Design review: a minibinder for the molybdopterin synthase catalytic subunit

The binder covered a largely helical surface on the molybdopterin synthase catalytic subunit of an Omnitrophica bacterium, with adjoining strand and loop residues at its edge. The starting design, an 88-residue minibinder, met this surface with its second and third helices.

Target sequence: MTDIDKIQLRTEPYESEEARVLLDQKGCGAVLWFEGVMKEVLADGTRVSQLDWDAYQSMAIKSLNELRDRAIHEFDLKDLILIHRIDTQFPGDLIMTLGVSSERRKGAIAAIGWFMDELKQLAPLWKREKLVEGKERWVEGEPES

Starting binder: MKEEALEFVEEAMKDLRKVMPPMMVKKLVNILLRDIKEGEFVDVMEWMQLGLEYALERSKDKEKIRKYLKKAEELEEKFEELEEEEAQ

A model of the two together, with the target as the first chain:
Amino acid sequence: MTDIDKIQLRTEPYESEEARVLLDQKGCGAVLWFEGVMKEVLADGTRVSQLDWDAYQSMAIKSLNELRDRAIHEFDLKDLILIHRIDTQFPGDLIMTLGVSSERRKGAIAAIGWFMDELKQLAPLWKREKLVEGKERWVEGEPES
Amino acid sequence: MKEEALEFVEEAMKDLRKVMPPMMVKKLVNILLRDIKEGEFVDVMEWMQLGLEYALERSKDKEKIRKYLKKAEELEEKFEELEEEEAQ
Repeated sequence: MTDIDKIQLRTEPYESEEARVLLDQKGCGAVLWFEGVMKEVLADGTRVSQLDWDAYQSMAIKSLNELRDRAIHEFDLKDLILIHRIDTQFPGDLIMTLGVSSERRKGAIAAIGWFMDELKQLAPLWKREKLVEGKERWVEGEPES
Repeated sequence: MKEEALEFVEEAMKDLRKVMPPMMVKKLVNILLRDIKEGEFVDVMEWMQLGLEYALERSKDKEKIRKYLKKAEELEEKFEELEEEEAQ
């Protein structure tokens, strides 16, 4: 029941257009996109020069596909796709793209928030921040932190 | 049979913690607890197999891990048979 083509882990940059073509949008009244982009300055003023995202890939793919199946059922979606990088990014780089399609907008809106929350809890994706001063730190499972 | 599966998960997780990074253990435990709560024991055994395969490459006691893997596969097959009968 796994659809690996709809959940992808990439070890290189990708174009937003690649995500757009994955999503089945036929007959849908709502299509929503969420993009995670690397910030140079965190909320506390800390400057980050580089991100390194990593994953236990078999576990990440399985957990994310299960989350996709749940989201489609729970929110009555037509489709959901995720592309997430597991490589090195610099400020301004695209990190991940989440796309959802559905007949009505409320399901799609709710699904995006729900999926990102569940991903943080269940998916073995994590990032290491390289600070401008040269220190490194690991941050668990959150594309927005 | 659920009791046997839960005892297996508890015992095998003690050994998985020895070789898995703590944050990977946390995610695996969260997934297992969700699937157990929902009664999805085929998925529970599949997840245990993934964790045990990770440990097999890194454990000093590979024979113990192989025994766990065999048990997880046996339990998965039993749960799959039950689900097939219920779907009819």

All structures and outcomes here were computed, and none came from an assay. Each variant was made from the best design so far, called the parent, and compared with it.

Variant 1. Computed for M23R: much weaker binding to the target. In the starting design, M23 on binder helix 2 lay against the target's W126 and E140. Arginine put a positive charge in place of that nonpolar side chain, but the variant could not be docked with confidence, so the cause remained unclear.

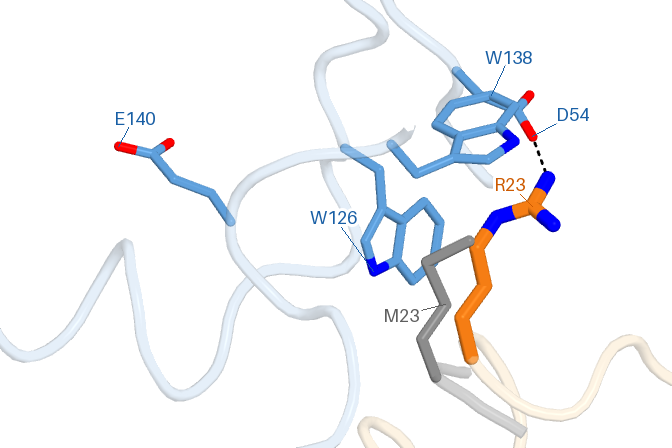
M23R near target D54, W126, W138 and E140, with the old side chain gray, the new one orange and target residues blue. Only one of the repeated predictions is pictured each time, with dashes for its possible hydrogen bonds; a bond that most other predictions lack is treated as absent in the text.

Variant 2. Introduced into the parent, M23K/K27D/L50Y produced a large predicted loss in binding. Binder K27 had hydrogen-bonded to the backbone of target K120 and A123, and L50 on helix 3 had rested against target K62. A short, negative aspartate would be a poor partner for backbone carbonyls, but no reliable complex emerged and the swaps could not be judged separately.

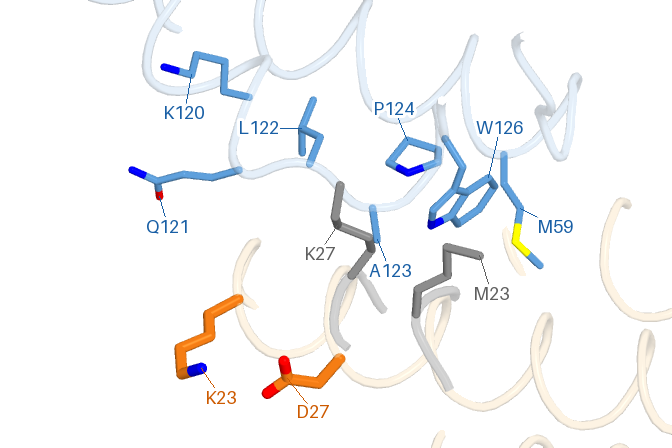
K27D and M23K beside target K120 through P124 and W126.

Variant 3. The W47F variant bound the target far better in the model and became the parent. Phenylalanine on helix 3 kept the tryptophan's contacts with target M59, K62, S63 and E66, giving up the hydrogen bond to E66. Binder I31 now reached M59 and S63, and binder D43 formed a salt bridge with K62, while M23 left target W126 and D35 lost its bridge to target R70. The smaller ring may have let the helices settle more snugly.

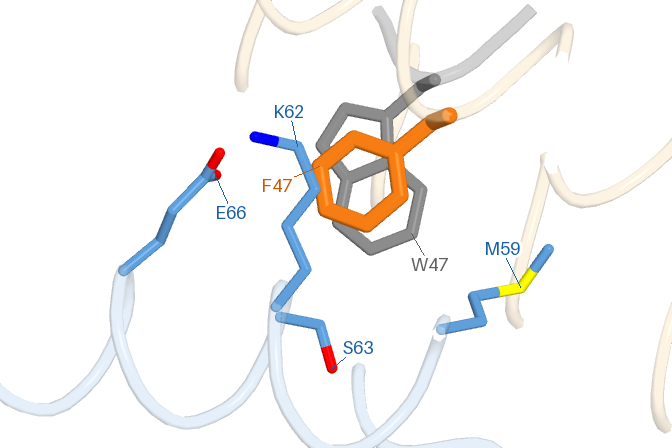
W47F against target M59, K62, S63 and E66.

Variant 4. The F47L variant was expected to bind much less avidly than the parent. Its placement on the target was uncertain. Leucine is hydrophobic too, but it lacks the broad, flat ring that had lain across target M59, K62, S63 and E66, so shape probably mattered here.

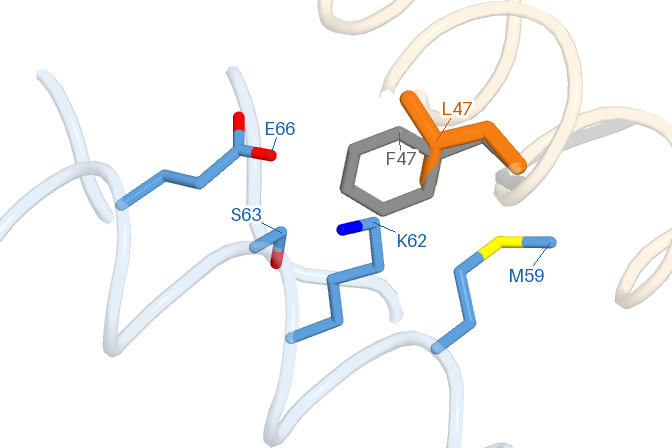
F47L laid onto the earlier design's pose, with target M59, K62, S63 and E66.

Variant 5. Computed for E46Q: essentially unaltered binding. The binder's salt bridge to target K62 became a hydrogen bond, with packing preserved, and M23 slipped away from target E140. A neutral polar partner apparently served K62 about as well as an acid. The parent kept E46.

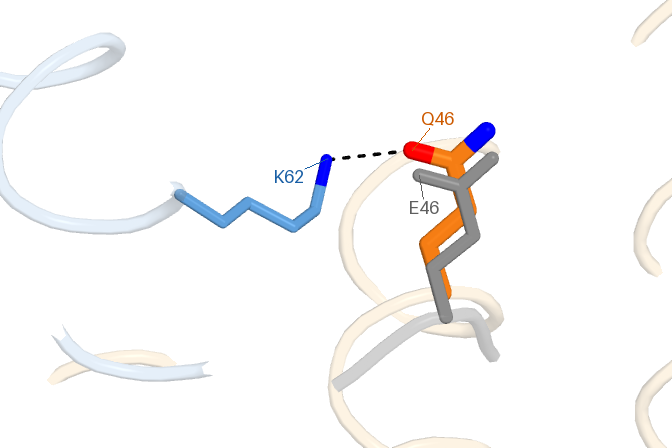
E46Q next to target K62.

Variant 6. Introduced into the parent, which now carried F47, M23R produced a predicted gain in binding and was carried forward. Methionine had touched target E140 and G141, whereas arginine formed a salt bridge with target D54 and lay against W126 and W138. Binder K27 also reached W126, and D35 and E38 gained contacts with target R70. The same swap had fared badly alongside W47, so its value seemed to depend on how the binder was seated.

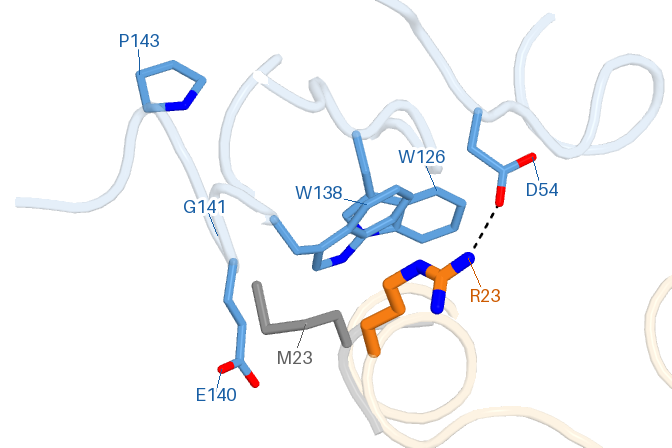
M23R among target D54, W126, W138, E140 and G141.

Variant 7. With K27T, modelled binding stayed about the same, and the parent was unchanged. Threonine gave up the lysine's hydrogen bonds to the backbone of target K120 and A123, along with its contact with W126, but packed against L122, A123 and P124. Those bonds were apparently dispensable when this packing was available.

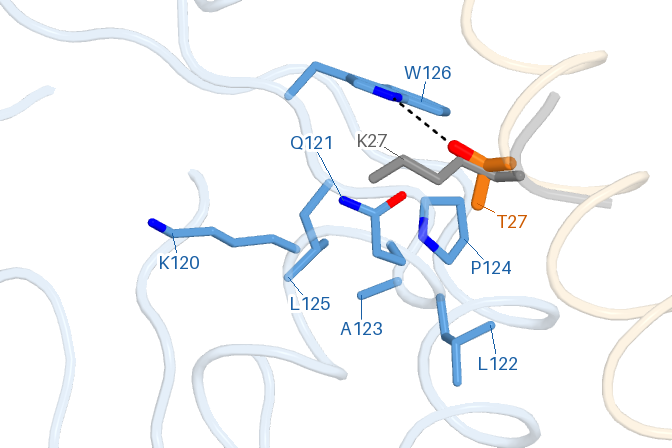
K27T along the target stretch from K120 to W126.

Variant 8. The R34Y variant was predicted to bind less avidly than the parent. Arginine on helix 2 had sat close to the like-charged target R70, but it also paired with E118 and packed against L122. Tyrosine hydrogen-bonded to R70 and lost both of those other partners, while binder D35 lost its bridge to R70 and E38 its packing there. Relieving the repulsion probably cost more than it returned.

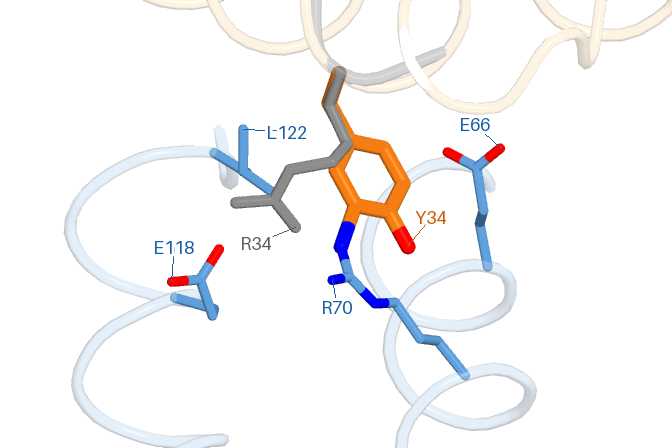
R34Y with target E66, R70, E118 and L122.

Variant 9. Computed for G51V: far weaker binding, with no dependable binding mode. Glycine on binder helix 3 had only grazed target M59. The light contact may have concealed a tight space, where a branched side chain would push the helix away.

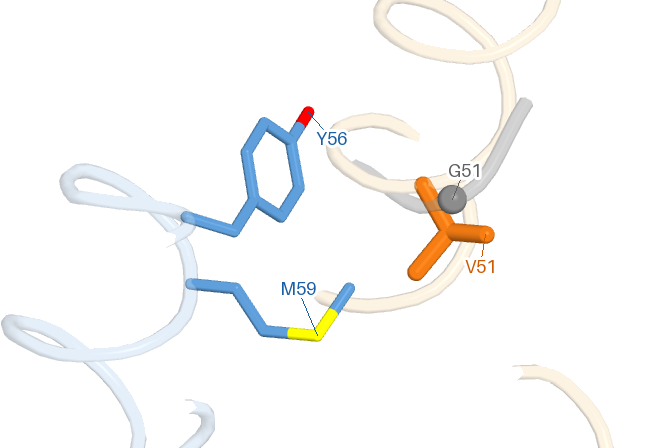
G51V laid onto the earlier design's pose, near target Y56 and M59.

Variant 10. Introduced into the parent, D35S/F47E/E53R caused a steep drop in predicted binding and left the complex poorly defined. Binder D35 had paired with target R70, and E53 had only brushed target Y56. Replacing the F47 ring with an acid beside target M59 and E66 was the likeliest culprit, given the leucine result, though it was not tested alone.

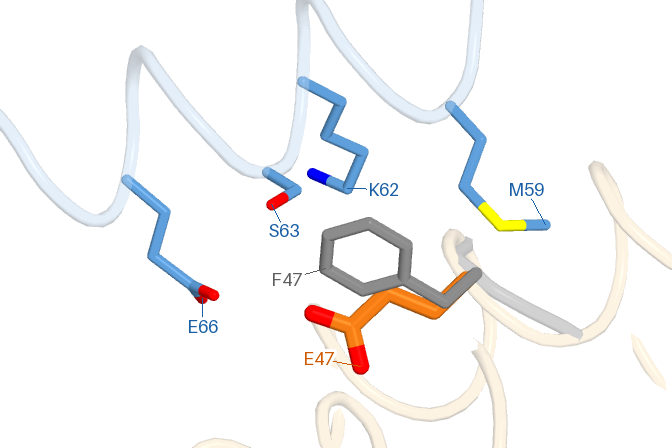
F47E laid onto the earlier design's pose, with target M59, K62, S63 and E66.

Variant 11. The D35N/D43S/E46Q variant bound better in the model and became the parent. Binder D35 and D43 had formed salt bridges with target R70 and K62, respectively, but both sat near the acidic target E66. Now N35 hydrogen-bonded to E66 and R70, S43 to E66, and Q46 to K62. Trading repulsion around E66 for hydrogen bonds plausibly explained the gain. E46Q alone had made little difference in an earlier parent, but neither of the other swaps was isolated.

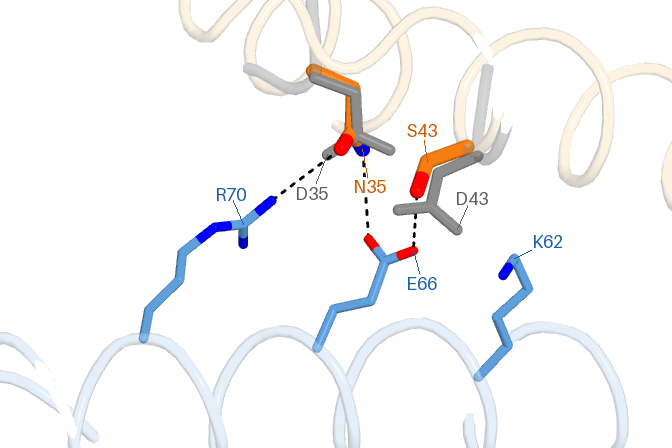
D43S and D35N facing target K62, E66 and R70.

Variant 12. The L50H variant was expected to bind far less avidly than the parent. Binder L50 had packed against target S58, M59 and K62, with a backbone hydrogen bond to Y56. A rigid, polar imidazole may have fitted that patch poorly, although no trustworthy structure was available to show it.

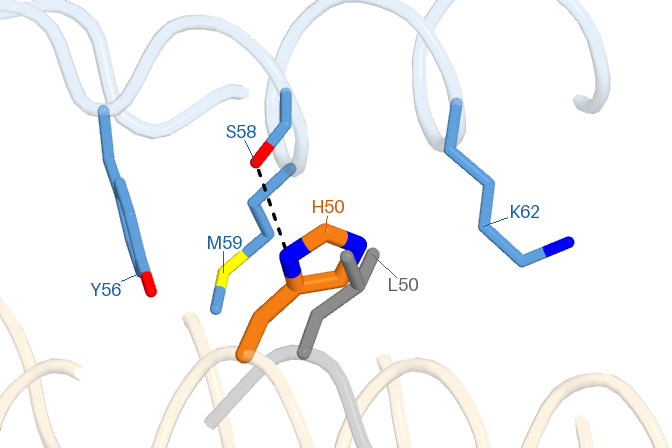
L50H with target Y56, S58, M59 and K62.

Variant 13. Computed for M24F/Q46L/Y54F: much weaker binding. Binder F24 still touched target Y56 and W126, and binder F54 still touched Y56. L46 stayed against target K62 but could not hydrogen-bond to it. So modest a change in contacts did not explain so large a loss, and no single swap could be blamed.

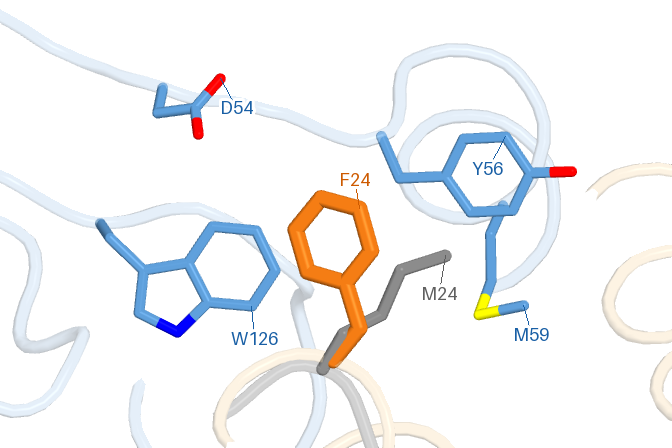
M24F near target D54, Y56, M59 and W126.

Variant 14. Introduced into the parent, F47I produced a large predicted loss in binding, and the binder had no settled position. Like leucine, isoleucine offered no ring to spread over target M59, K62, S63 and E66. This strengthened the inference that hydrophobicity alone was insufficient.

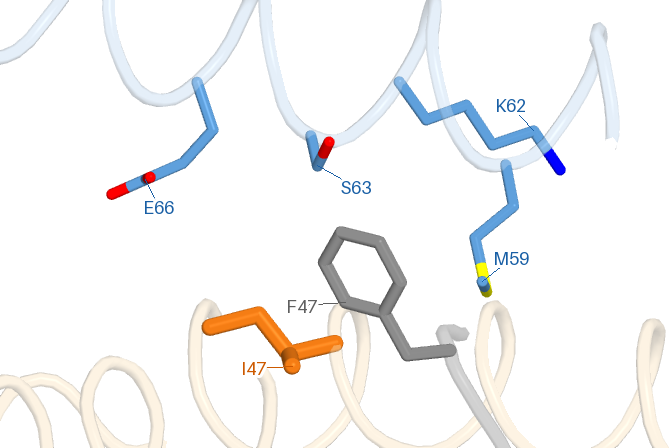
F47I beside target M59, K62, S63 and E66.

Variant 15. With L28I/Q46D/L50G, modelled binding was far worse and the docking unreliable. Binder L28 had packed against target M59, and Q46 had hydrogen-bonded to target K62. Glycine removed the L50 side chain from S58, M59 and K62 and could also have loosened helix 3, but its share of the loss was unknown.

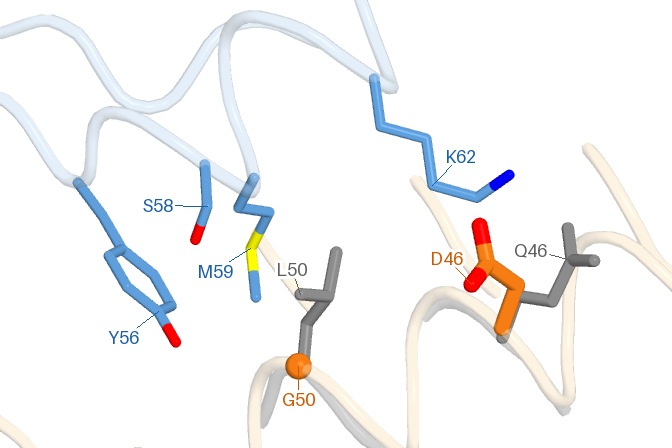
L50G and Q46D laid onto the earlier design's pose, with target Y56, S58, M59 and K62.

Variant 16. The R23H/E38R/F47I variant was predicted to bind much less avidly than the parent, with no credible complex. The swaps removed the arginine that paired with target D54 and turned an acidic partner of target R70 into a like charge. F47I alone had already caused a large loss in this parent, so little could be learned about the other two.

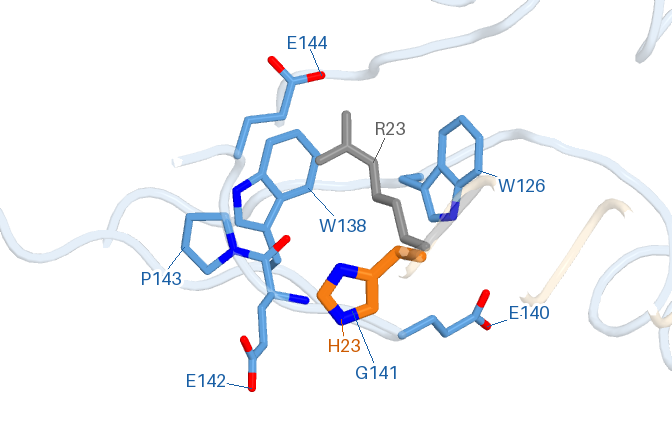
R23H laid onto the earlier design's pose, near target W126, W138 and E140 through E144.

The best design overall was variant 11, which carried M23R/D35N/D43S/E46Q/W47F. It had a confidently modelled interface and was predicted to bind far better than the start.

Final binder: MKEEALEFVEEAMKDLRKVMPPRMVKKLVNILLRNIKEGEFVSVMQFMQLGLEYALERSKDKEKIRKYLKKAEELEEKFEELEEEEAQ

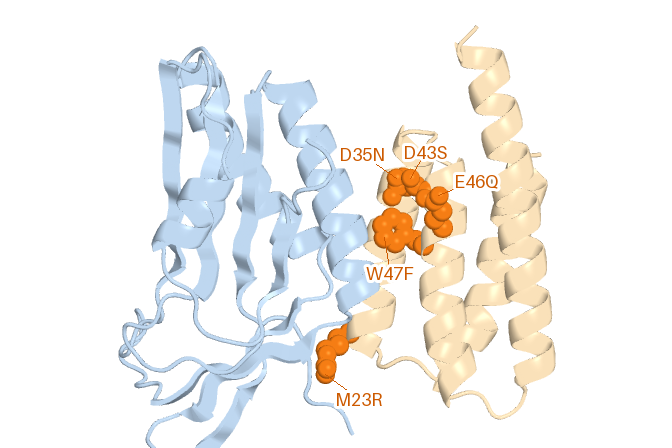
The final complex, with the target pale blue, the binder pale orange and side chains that differ from the start as orange spheres.

The predictions favored an interface centered on the target helix bearing M59, K62, S63 and E66. There, binder position 47 did best with phenylalanine, ahead of tryptophan and well ahead of leucine or isoleucine. Leucine at 50 and glycine at 51 were worth keeping, since histidine and valine, respectively, were strongly disfavored. Around target K62, E66 and R70, the favored combination was neutral hydrogen-bonding side chains at binder 35, 43 and 46, with E38 retained opposite R70.

On helix 2, the models preferred arginine to tyrosine at 34, where it reached target E118 and L122. They also favored arginine at 23, against target D54 and W126, but only once F47 was present. Position 27 accepted lysine or threonine. The main things to avoid were losing the ring at 47, adding bulk at 51, putting a polar ring at 50 and, more tentatively, crowding acids around target E66.